Researcher: What is the target?

Modeller: It is a DUF2267 domain-containing protein from Rhodobacterales, possibly one domain of the full protein. The site combines helices and loops near the start of its chain with others further along.

Researcher: The target sequence is: MTLQVTLTPDLVQAPLVTFGFDPFEARLVSIMRHFVAAANAPGSQAWHRAFVIAAENWGEAHGLAVAHTLWPVVRELLELREGDFTSNDPLDLDTRDLLTTDEAQFIAMLHHMRRDHTAKARDAVEALTHGQMNPDLIRAGLSFADRFPSGARQRLRGTPALRVVG

The starting design, a 71-residue minibinder, is: MSEEEIKEIEEKLKEYAKKIKLNPLFGKTITDREDYKNAVVSLAMEDFNIELSDEDAEILADLFKKALEEQ

Predicted structure:
Amino acid sequence: MTLQVTLTPDLVQAPLVTFGFDPFEARLVSIMRHFVAAANAPGSQAWHRAFVIAAENWGEAHGLAVAHTLWPVVRELLELREGDFTSNDPLDLDTRDLLTTDEAQFIAMLHHMRRDHTAKARDAVEALTHGQMNPDLIRAGLSFADRFPSGARQRLRGTPALRVVG
Amino acid sequence: MSEEEIKEIEEKLKEYAKKIKLNPLFGKTITDREDYKNAVVSLAMEDFNIELSDEDAEILADLFKKALEEQ
């Protein structure tokens, strides 16, 4: 069984475009979905596809780094949730551009961590963990965010550089 | 981007604004001006295959924010 739940009566599906995620974050959705599928069907090609798609998105070196660093975040979350994390089938074109609530909270956690929005990142973690604030998930998410920060966060924490305001 | 393309994107943004009120995550991910810009840039690329200039993204982000406030 690769995915047990595609859509339920109490599940809200909302268009990816309406969440305010940047292009990098929007592309993580497909990678996350393949990792979830791989966890549900370890003998499938989903694990390989996650890395292939990452390489297509960002090139082999950078794509490998993104996927390799994202997997621990997904793994910690899936272990905590014990199979009740709801993710759309990455191969289903009808839901490709829609996010479940769980998926949106996952990307929102990374979105806010990458921007040092600590309070909002904490809110996303609380929703994802059903209040448990799991330290392994938080550590993995922050490690991802430190390696792939937003442009604004990078300017605030790194060496000053000339930038177009915006 | 043509005036017709801007109007089409604006109409789609109004449609999405109406749907967002049904989303329990409304307001949790769109909080800063950057977030509004990201949403309109994504819409233009995904639905219209248009790469927005920074100026057009700013204009459409303001329209998107207004449409959301009207819901």
């Amino acid at each position: 069984m690769t995915l047990q739940v595609t859509l339920t009566p109490d599940l809200v599906q909302a268009p990816l475009v309406t969440f305010g995620f940047d292009p990098f974050e929007a592309r993580l959705v497909s990678i996350m979905r393949h990792f979830v599928a791989a966890a549900n069907a370890p003998g499938s090609q989903a694990w390989h596809r996650a890395f292939v798609i990452a390489a297509e998105n960002w090139g082999e070196a950078h794509g490998l780094a993104v996927a390799h660093t994202l997997w621990p975040v997904v793994r910690e979350l899936l272990e905590l949730r014990e199979g009740d994390f709801t993710s759309n089938d990455p191969l289903d074109l009808d839901t490709r551009d829609l996010l479940t609530t769980d998926e949106a909270q996952f990307i929102a956690m990374l979105h806010h961590m990458r921007r040092d929005h600590t309070a909002k990142a904490r809110d996303a973690v609380e929703a994802l963990t059903h209040g448990q604030m799991n330290p392994d998930l938080i550590r993995a998410g922050l490690s991802f965010a430190d390696r792939f920060p937003s442009g604004a966060r990078q300017r605030l924490r790194g060496t000053p550089a000339l930038r177009v305001v915006g | 981007m043509s005036e017709e393309e801007i109007k089409e994107i604006e109409e789609k943004l109004k449609e999405y604004a109406k749907k967002i009120k049904l989303n329990p995550l409304f307001g949790k991910t769109i909080t800063d001006r950057e977030d509004y810009k990201n949403a309109v840039v994504s819409l233009a690329m995904e639905d219209f295959n248009i790469e927005l200039s920074d100026e057009d993204a700013e204009i459409l982000a303001d329209l998107f924010k207004k449409a959301l406030e009207e819901q």

Modeller: All structures and outcomes here are computed, with nothing measured in a lab. The starting design has no reliable placement on the target, so its contacts are unknown.

Researcher: What about D to S at position 35 with S to K at position 42?

Modeller: Both sit in the binder's second helix, and the predicted effect is negative. The mutant cannot be placed reliably either, so neither edit can be singled out. The start remains the running best.

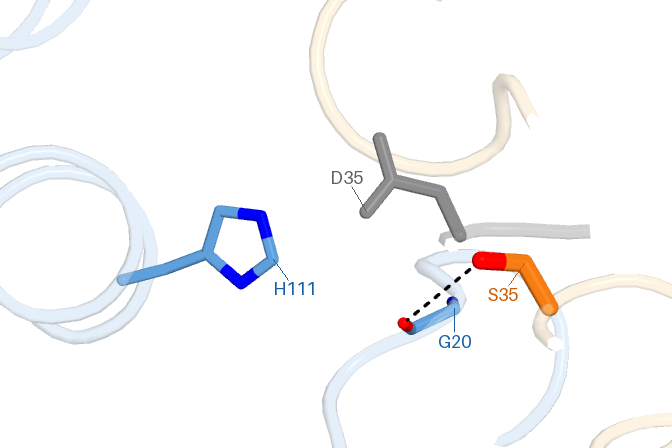
D to S at position 35 with target G20 and H111; close-ups show the old side chain gray, the new one orange and target residues blue. Each close-up shows one of several predicted models, with close polar atoms joined by dashes; the description keeps to bonds found in a majority of the models.

Researcher: And Y to F at position 16?

Modeller: Removing this hydroxyl from the first helix is predicted to be harmless, but no help. The placement stays uncertain, and Y16 is kept.

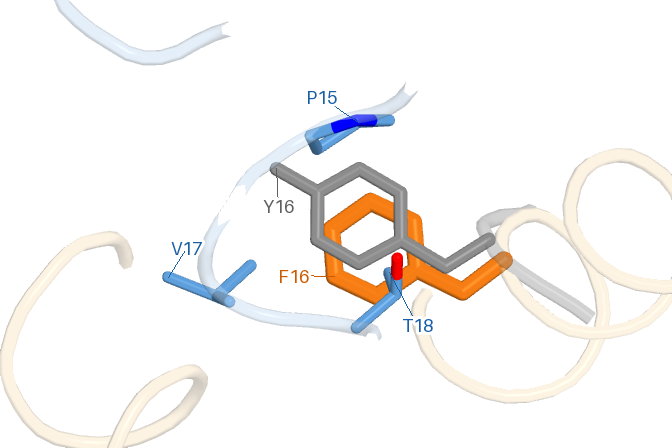
Y to F at position 16, with target P15, V17 and T18.

Researcher: P to M at position 24, plus D to Q at position 35?

Modeller: These replace a rigid loop residue and remove a charge from the second helix. Together they are expected to hurt, and both are dropped. There are no trustworthy contacts to explain why.

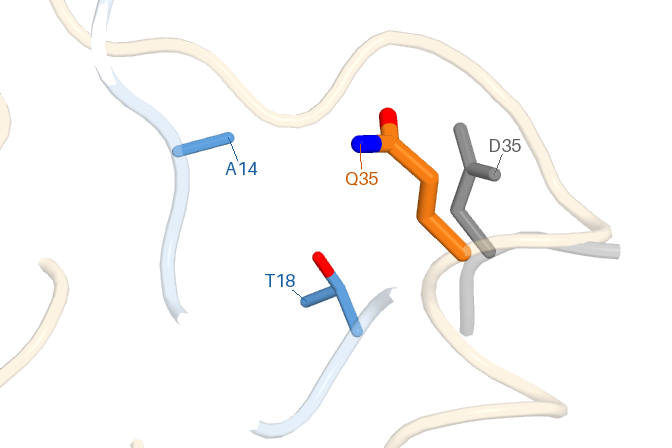
D to Q at position 35, with the old binder laid onto the new pose and target A14 and T18 drawn.

Researcher: E to N at position 34?

Modeller: This puts a shorter, neutral side chain in the second helix. Predicted affinity is lower, so E34 stays. Asparagine suits helices less well, but with no settled pose that explanation is a guess.

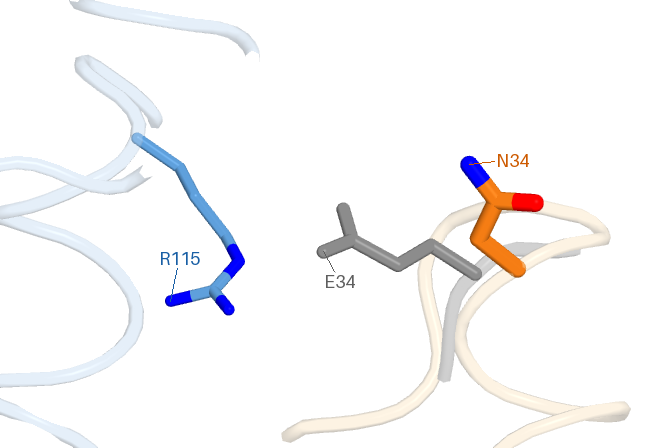
E to N at position 34, with target R115.

Researcher: N to R at position 23?

Modeller: A small polar loop residue becomes long and positively charged. The mutant is less likely to bind, by the model, and is set aside. Its placement is too uncertain to suggest a cause.

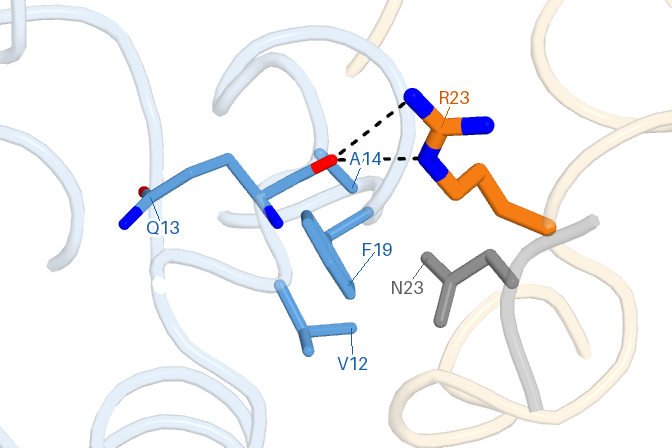
N to R at position 23, with target V12, Q13, A14 and F19.

Researcher: L to I at position 43?

Modeller: L43 is in the second helix, with no known partner. Predicted affinity is much higher, and this becomes the running best. The binder now has a well-defined pose, with I43 against target V17. Leucine is similarly hydrophobic, so isoleucine's branching near the backbone may give a better fit.

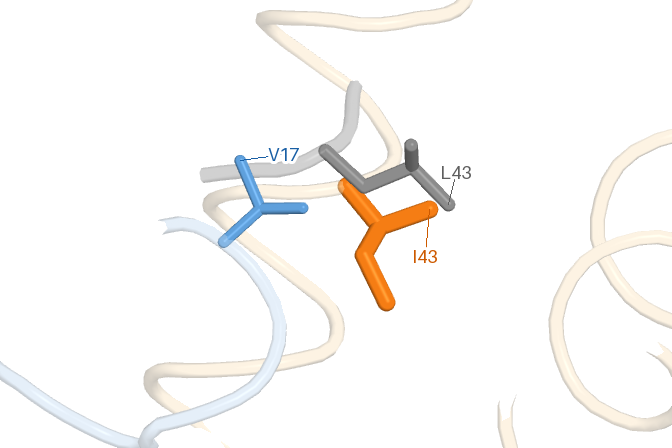
L to I at position 43, with target V17.

Researcher: I to R at that same position?

Modeller: I43 rests on target V17. The predicted effect is strongly negative, so isoleucine stays. The defined pose disappears, plausibly because a long, charged side chain is a poor partner for valine.

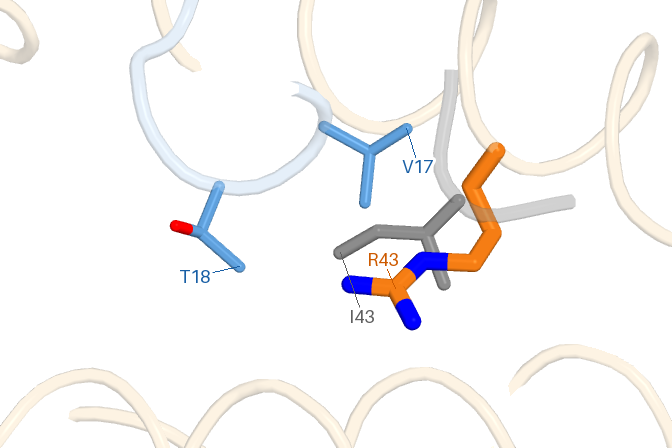
I to R at position 43, with target V17 and T18.

Researcher: I to L at position 20 with A to S at position 39?

Modeller: I20, in the first helix, leans on target T18, while A39, in the second, grazes target V17 and G20. The pair is predicted to be helpful, and both edits join the running best. L20 only brushes T18, but S39 packs against it and hydrogen-bonds to the backbone of V17, T18 and G20. Binder L25 also gains contact with target A104. A small hydroxyl suits exposed backbone, which may explain the gain, though neither edit is tested alone.

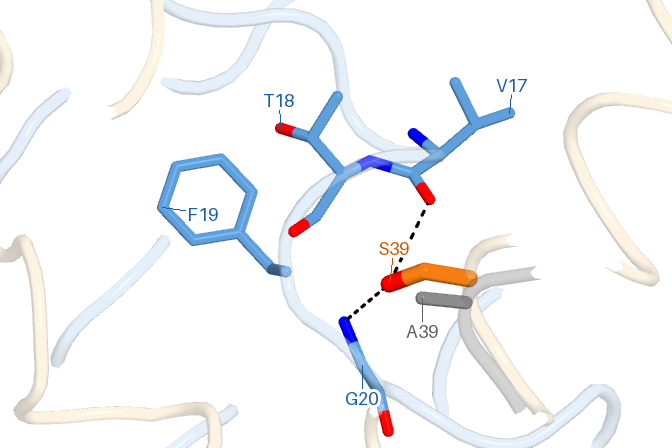
A to S at position 39, with target V17, T18, F19 and G20.

Researcher: L to R at position 25 with S to K at position 39?

Modeller: L25, in the binder's loop, lies against target F19, T101, A104 and Q105, and S39 holds those backbone bonds. By the model, this mutant is far less likely to bind, so it is dropped. It has no dependable pose. Either long, charged side chain could be crowding the interface.

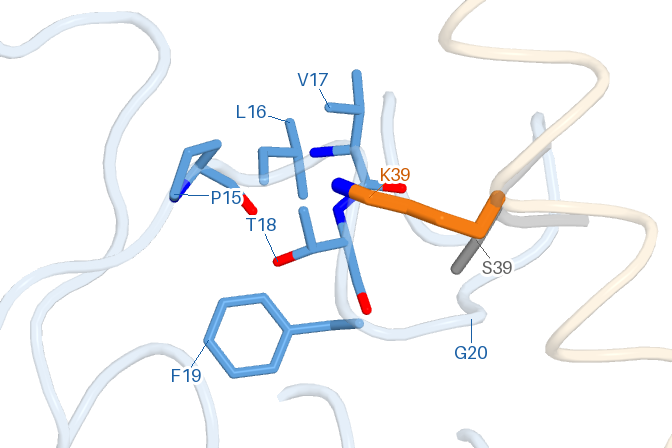
S to K at position 39, with the mutant laid onto the earlier design's pose and target P15 through G20 drawn.

Researcher: N to H at position 23?

Modeller: N23 hydrogen-bonds to the backbone of target V12 and touches A14. The edit is expected to help greatly and is carried forward. H23 nestles against target Q13, A14, F19 and T101 and bonds to the backbone of L99, while binder P24 gains contact with T101. The compact ring probably offers both packing and a polar bond across two target segments. Size alone seems insufficient, given arginine's result in the starting design.

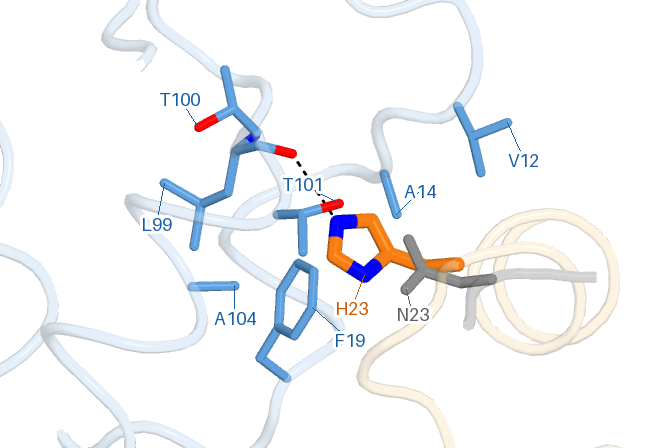
N to H at position 23, with target V12, A14, F19, L99, T100, T101 and A104.

Researcher: Y to L at position 36?

Modeller: Y36, in the second helix, has no lasting contact with the target. The predicted effect is neutral. Leucine has none either, which probably explains the tolerance, and the running best keeps Y36.

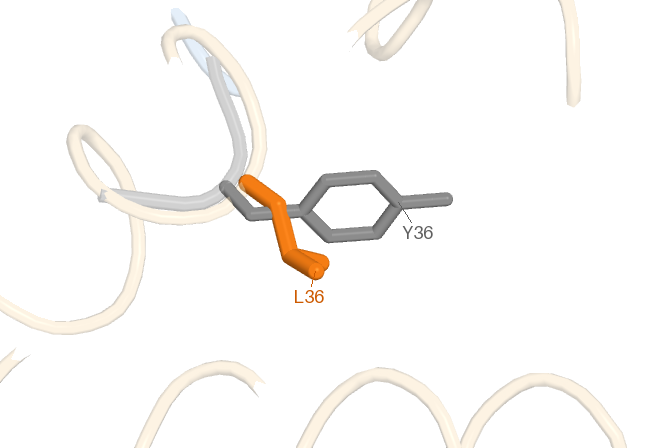
Y to L at position 36, with no target residue close enough to draw.

Researcher: D to E at position 35?

Modeller: D35 hydrogen-bonds to target H111. Predicted affinity is far lower, so D35 stays. E35 keeps that bond and also packs on H111, while binder T31 gains a bond to target K120 and binder E34 meets target R115. However, the backbones of binder K28 and T29 lose their bonds to target H112 and H111, and binder I30 leaves target F19. The extra methylene may shift the binder's loop, outweighing the new contacts.

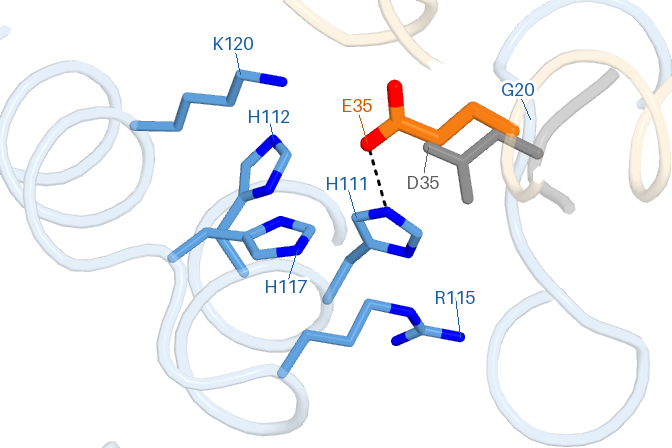
D to E at position 35, with target G20, H111, H112, R115, H117 and K120.

Researcher: L to A at position 25?

Modeller: In the running best, L25 touches target T101, A104 and Q105. Trimming it is predicted to be harmless, though it is not adopted. A25 only skims those residues and F19. Binder H23 gains a bond to the backbone of target V12, while binder T29, I30 and S39 lose their links to target H111, G20 and V17, respectively. Leucine's bulk seems dispensable here.

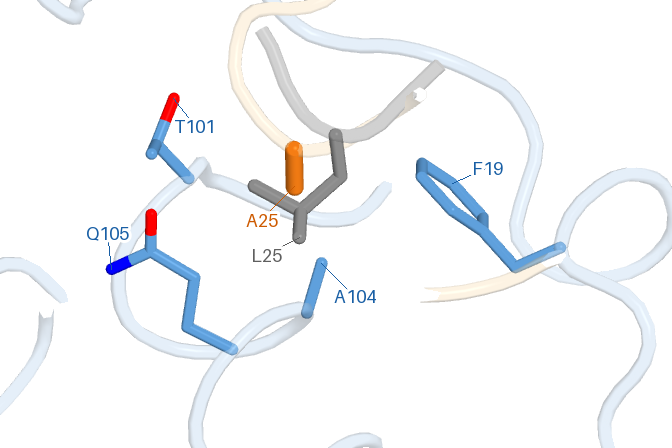
L to A at position 25, with target F19, T101, A104 and Q105.

Researcher: L to A at position 22?

Modeller: L22, in the first helix, just reaches target V12. Predicted affinity is about the same, and L22 is retained. Alanine makes similarly faint contact, so there is probably little to lose.

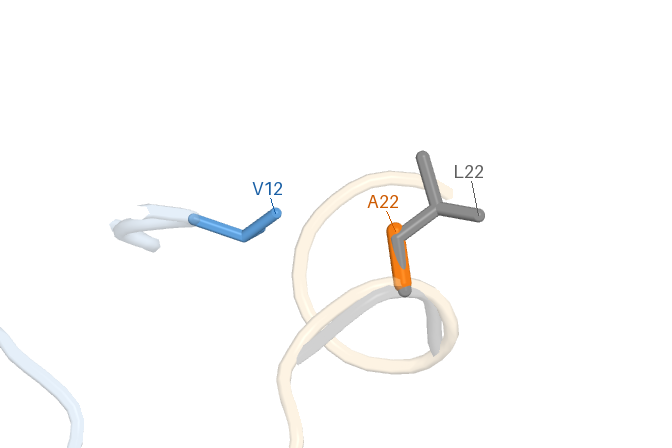
L to A at position 22, with target V12.

Researcher: L to F at position 20 with S to G at position 39?

Modeller: L20 now sits against target T18 and F19, and S39 bonds to the backbone of target V17, T18 and G20. The pair is predicted to be very harmful and is discarded. F20 keeps the same partners, but G39 loses the bonds and only grazes V17 and G20. Binder T31 picks up target H117, while binder K19, I30 and E46 lose target P15, G20 and V17, respectively. The missing hydroxyl is a plausible cause, but so are glycine's flexibility and phenylalanine's bulk.

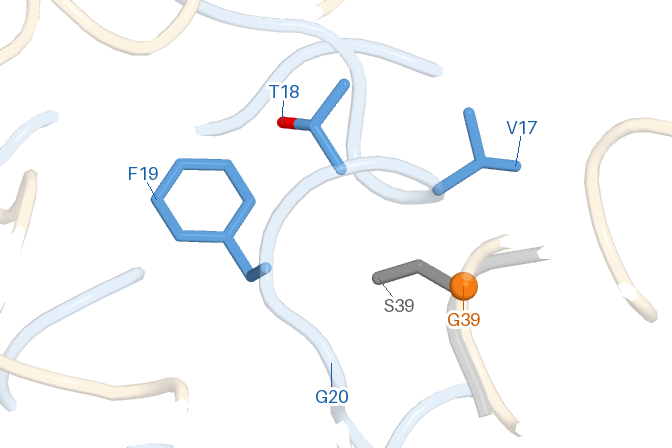
S to G at position 39, with target V17, T18, F19 and G20.

Researcher: D to E at position 35, this time with L to F at position 60?

Modeller: D35 bonds to target H111, while L60, in the third helix, has no persistent target contact. The predicted effect is strongly negative, so neither edit is kept. E35 again bonds to and packs on H111, and F60 gains no steady partner. Binder K19 loses target P15, and binder H23 loses target Q13 and L99. Since E35 alone is expected to hurt badly, it could account for this result.

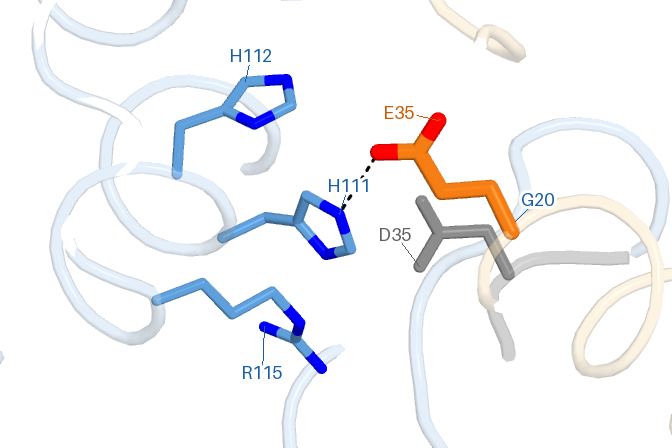
D to E at position 35, with target G20, H111, H112 and R115.

Researcher: Which design is best overall?

Modeller: The one with I to L at position 20, N to H at position 23, A to S at position 39 and L to I at position 43. Its predicted affinity is far higher than the start's, and its interface is modelled with confidence. Its sequence is: MSEEEIKEIEEKLKEYAKKLKLHPLFGKTITDREDYKNSVVSIAMEDFNIELSDEDAEILADLFKKALEEQ

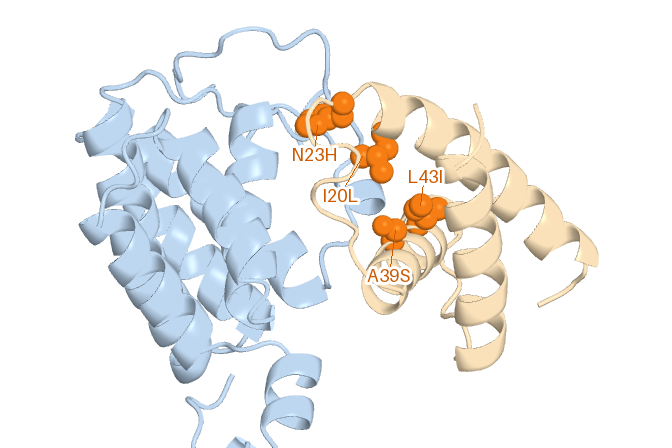
The final complex, with the target pale blue, the binder pale orange and side chains that differ from the start as orange spheres.

Researcher: What does this target want from a binder?

Modeller: The predictions favor close packing around target P15 to F21, backed by hydrogen bonds to its backbone. Binder Y16, L20, T29, I30, N38, S42 and E46 help cover this stretch.

The clearest preferences are a branched hydrophobic isoleucine at binder position 43 against target V17, a histidine ring at 23 between target F19 and T101, and a short aspartate at 35 for target H111. Serine at 39 also looks favorable for reaching the backbone, though that evidence comes only from paired edits. Binder positions 22, 25 and 36 each tolerate a smaller hydrophobic residue.

The predictions argue against arginine at 23 or 43, glutamate at 35, and the paired edits that put lysine or glycine at 39. Side-chain shape and length appear to matter here, even between chemically similar residues.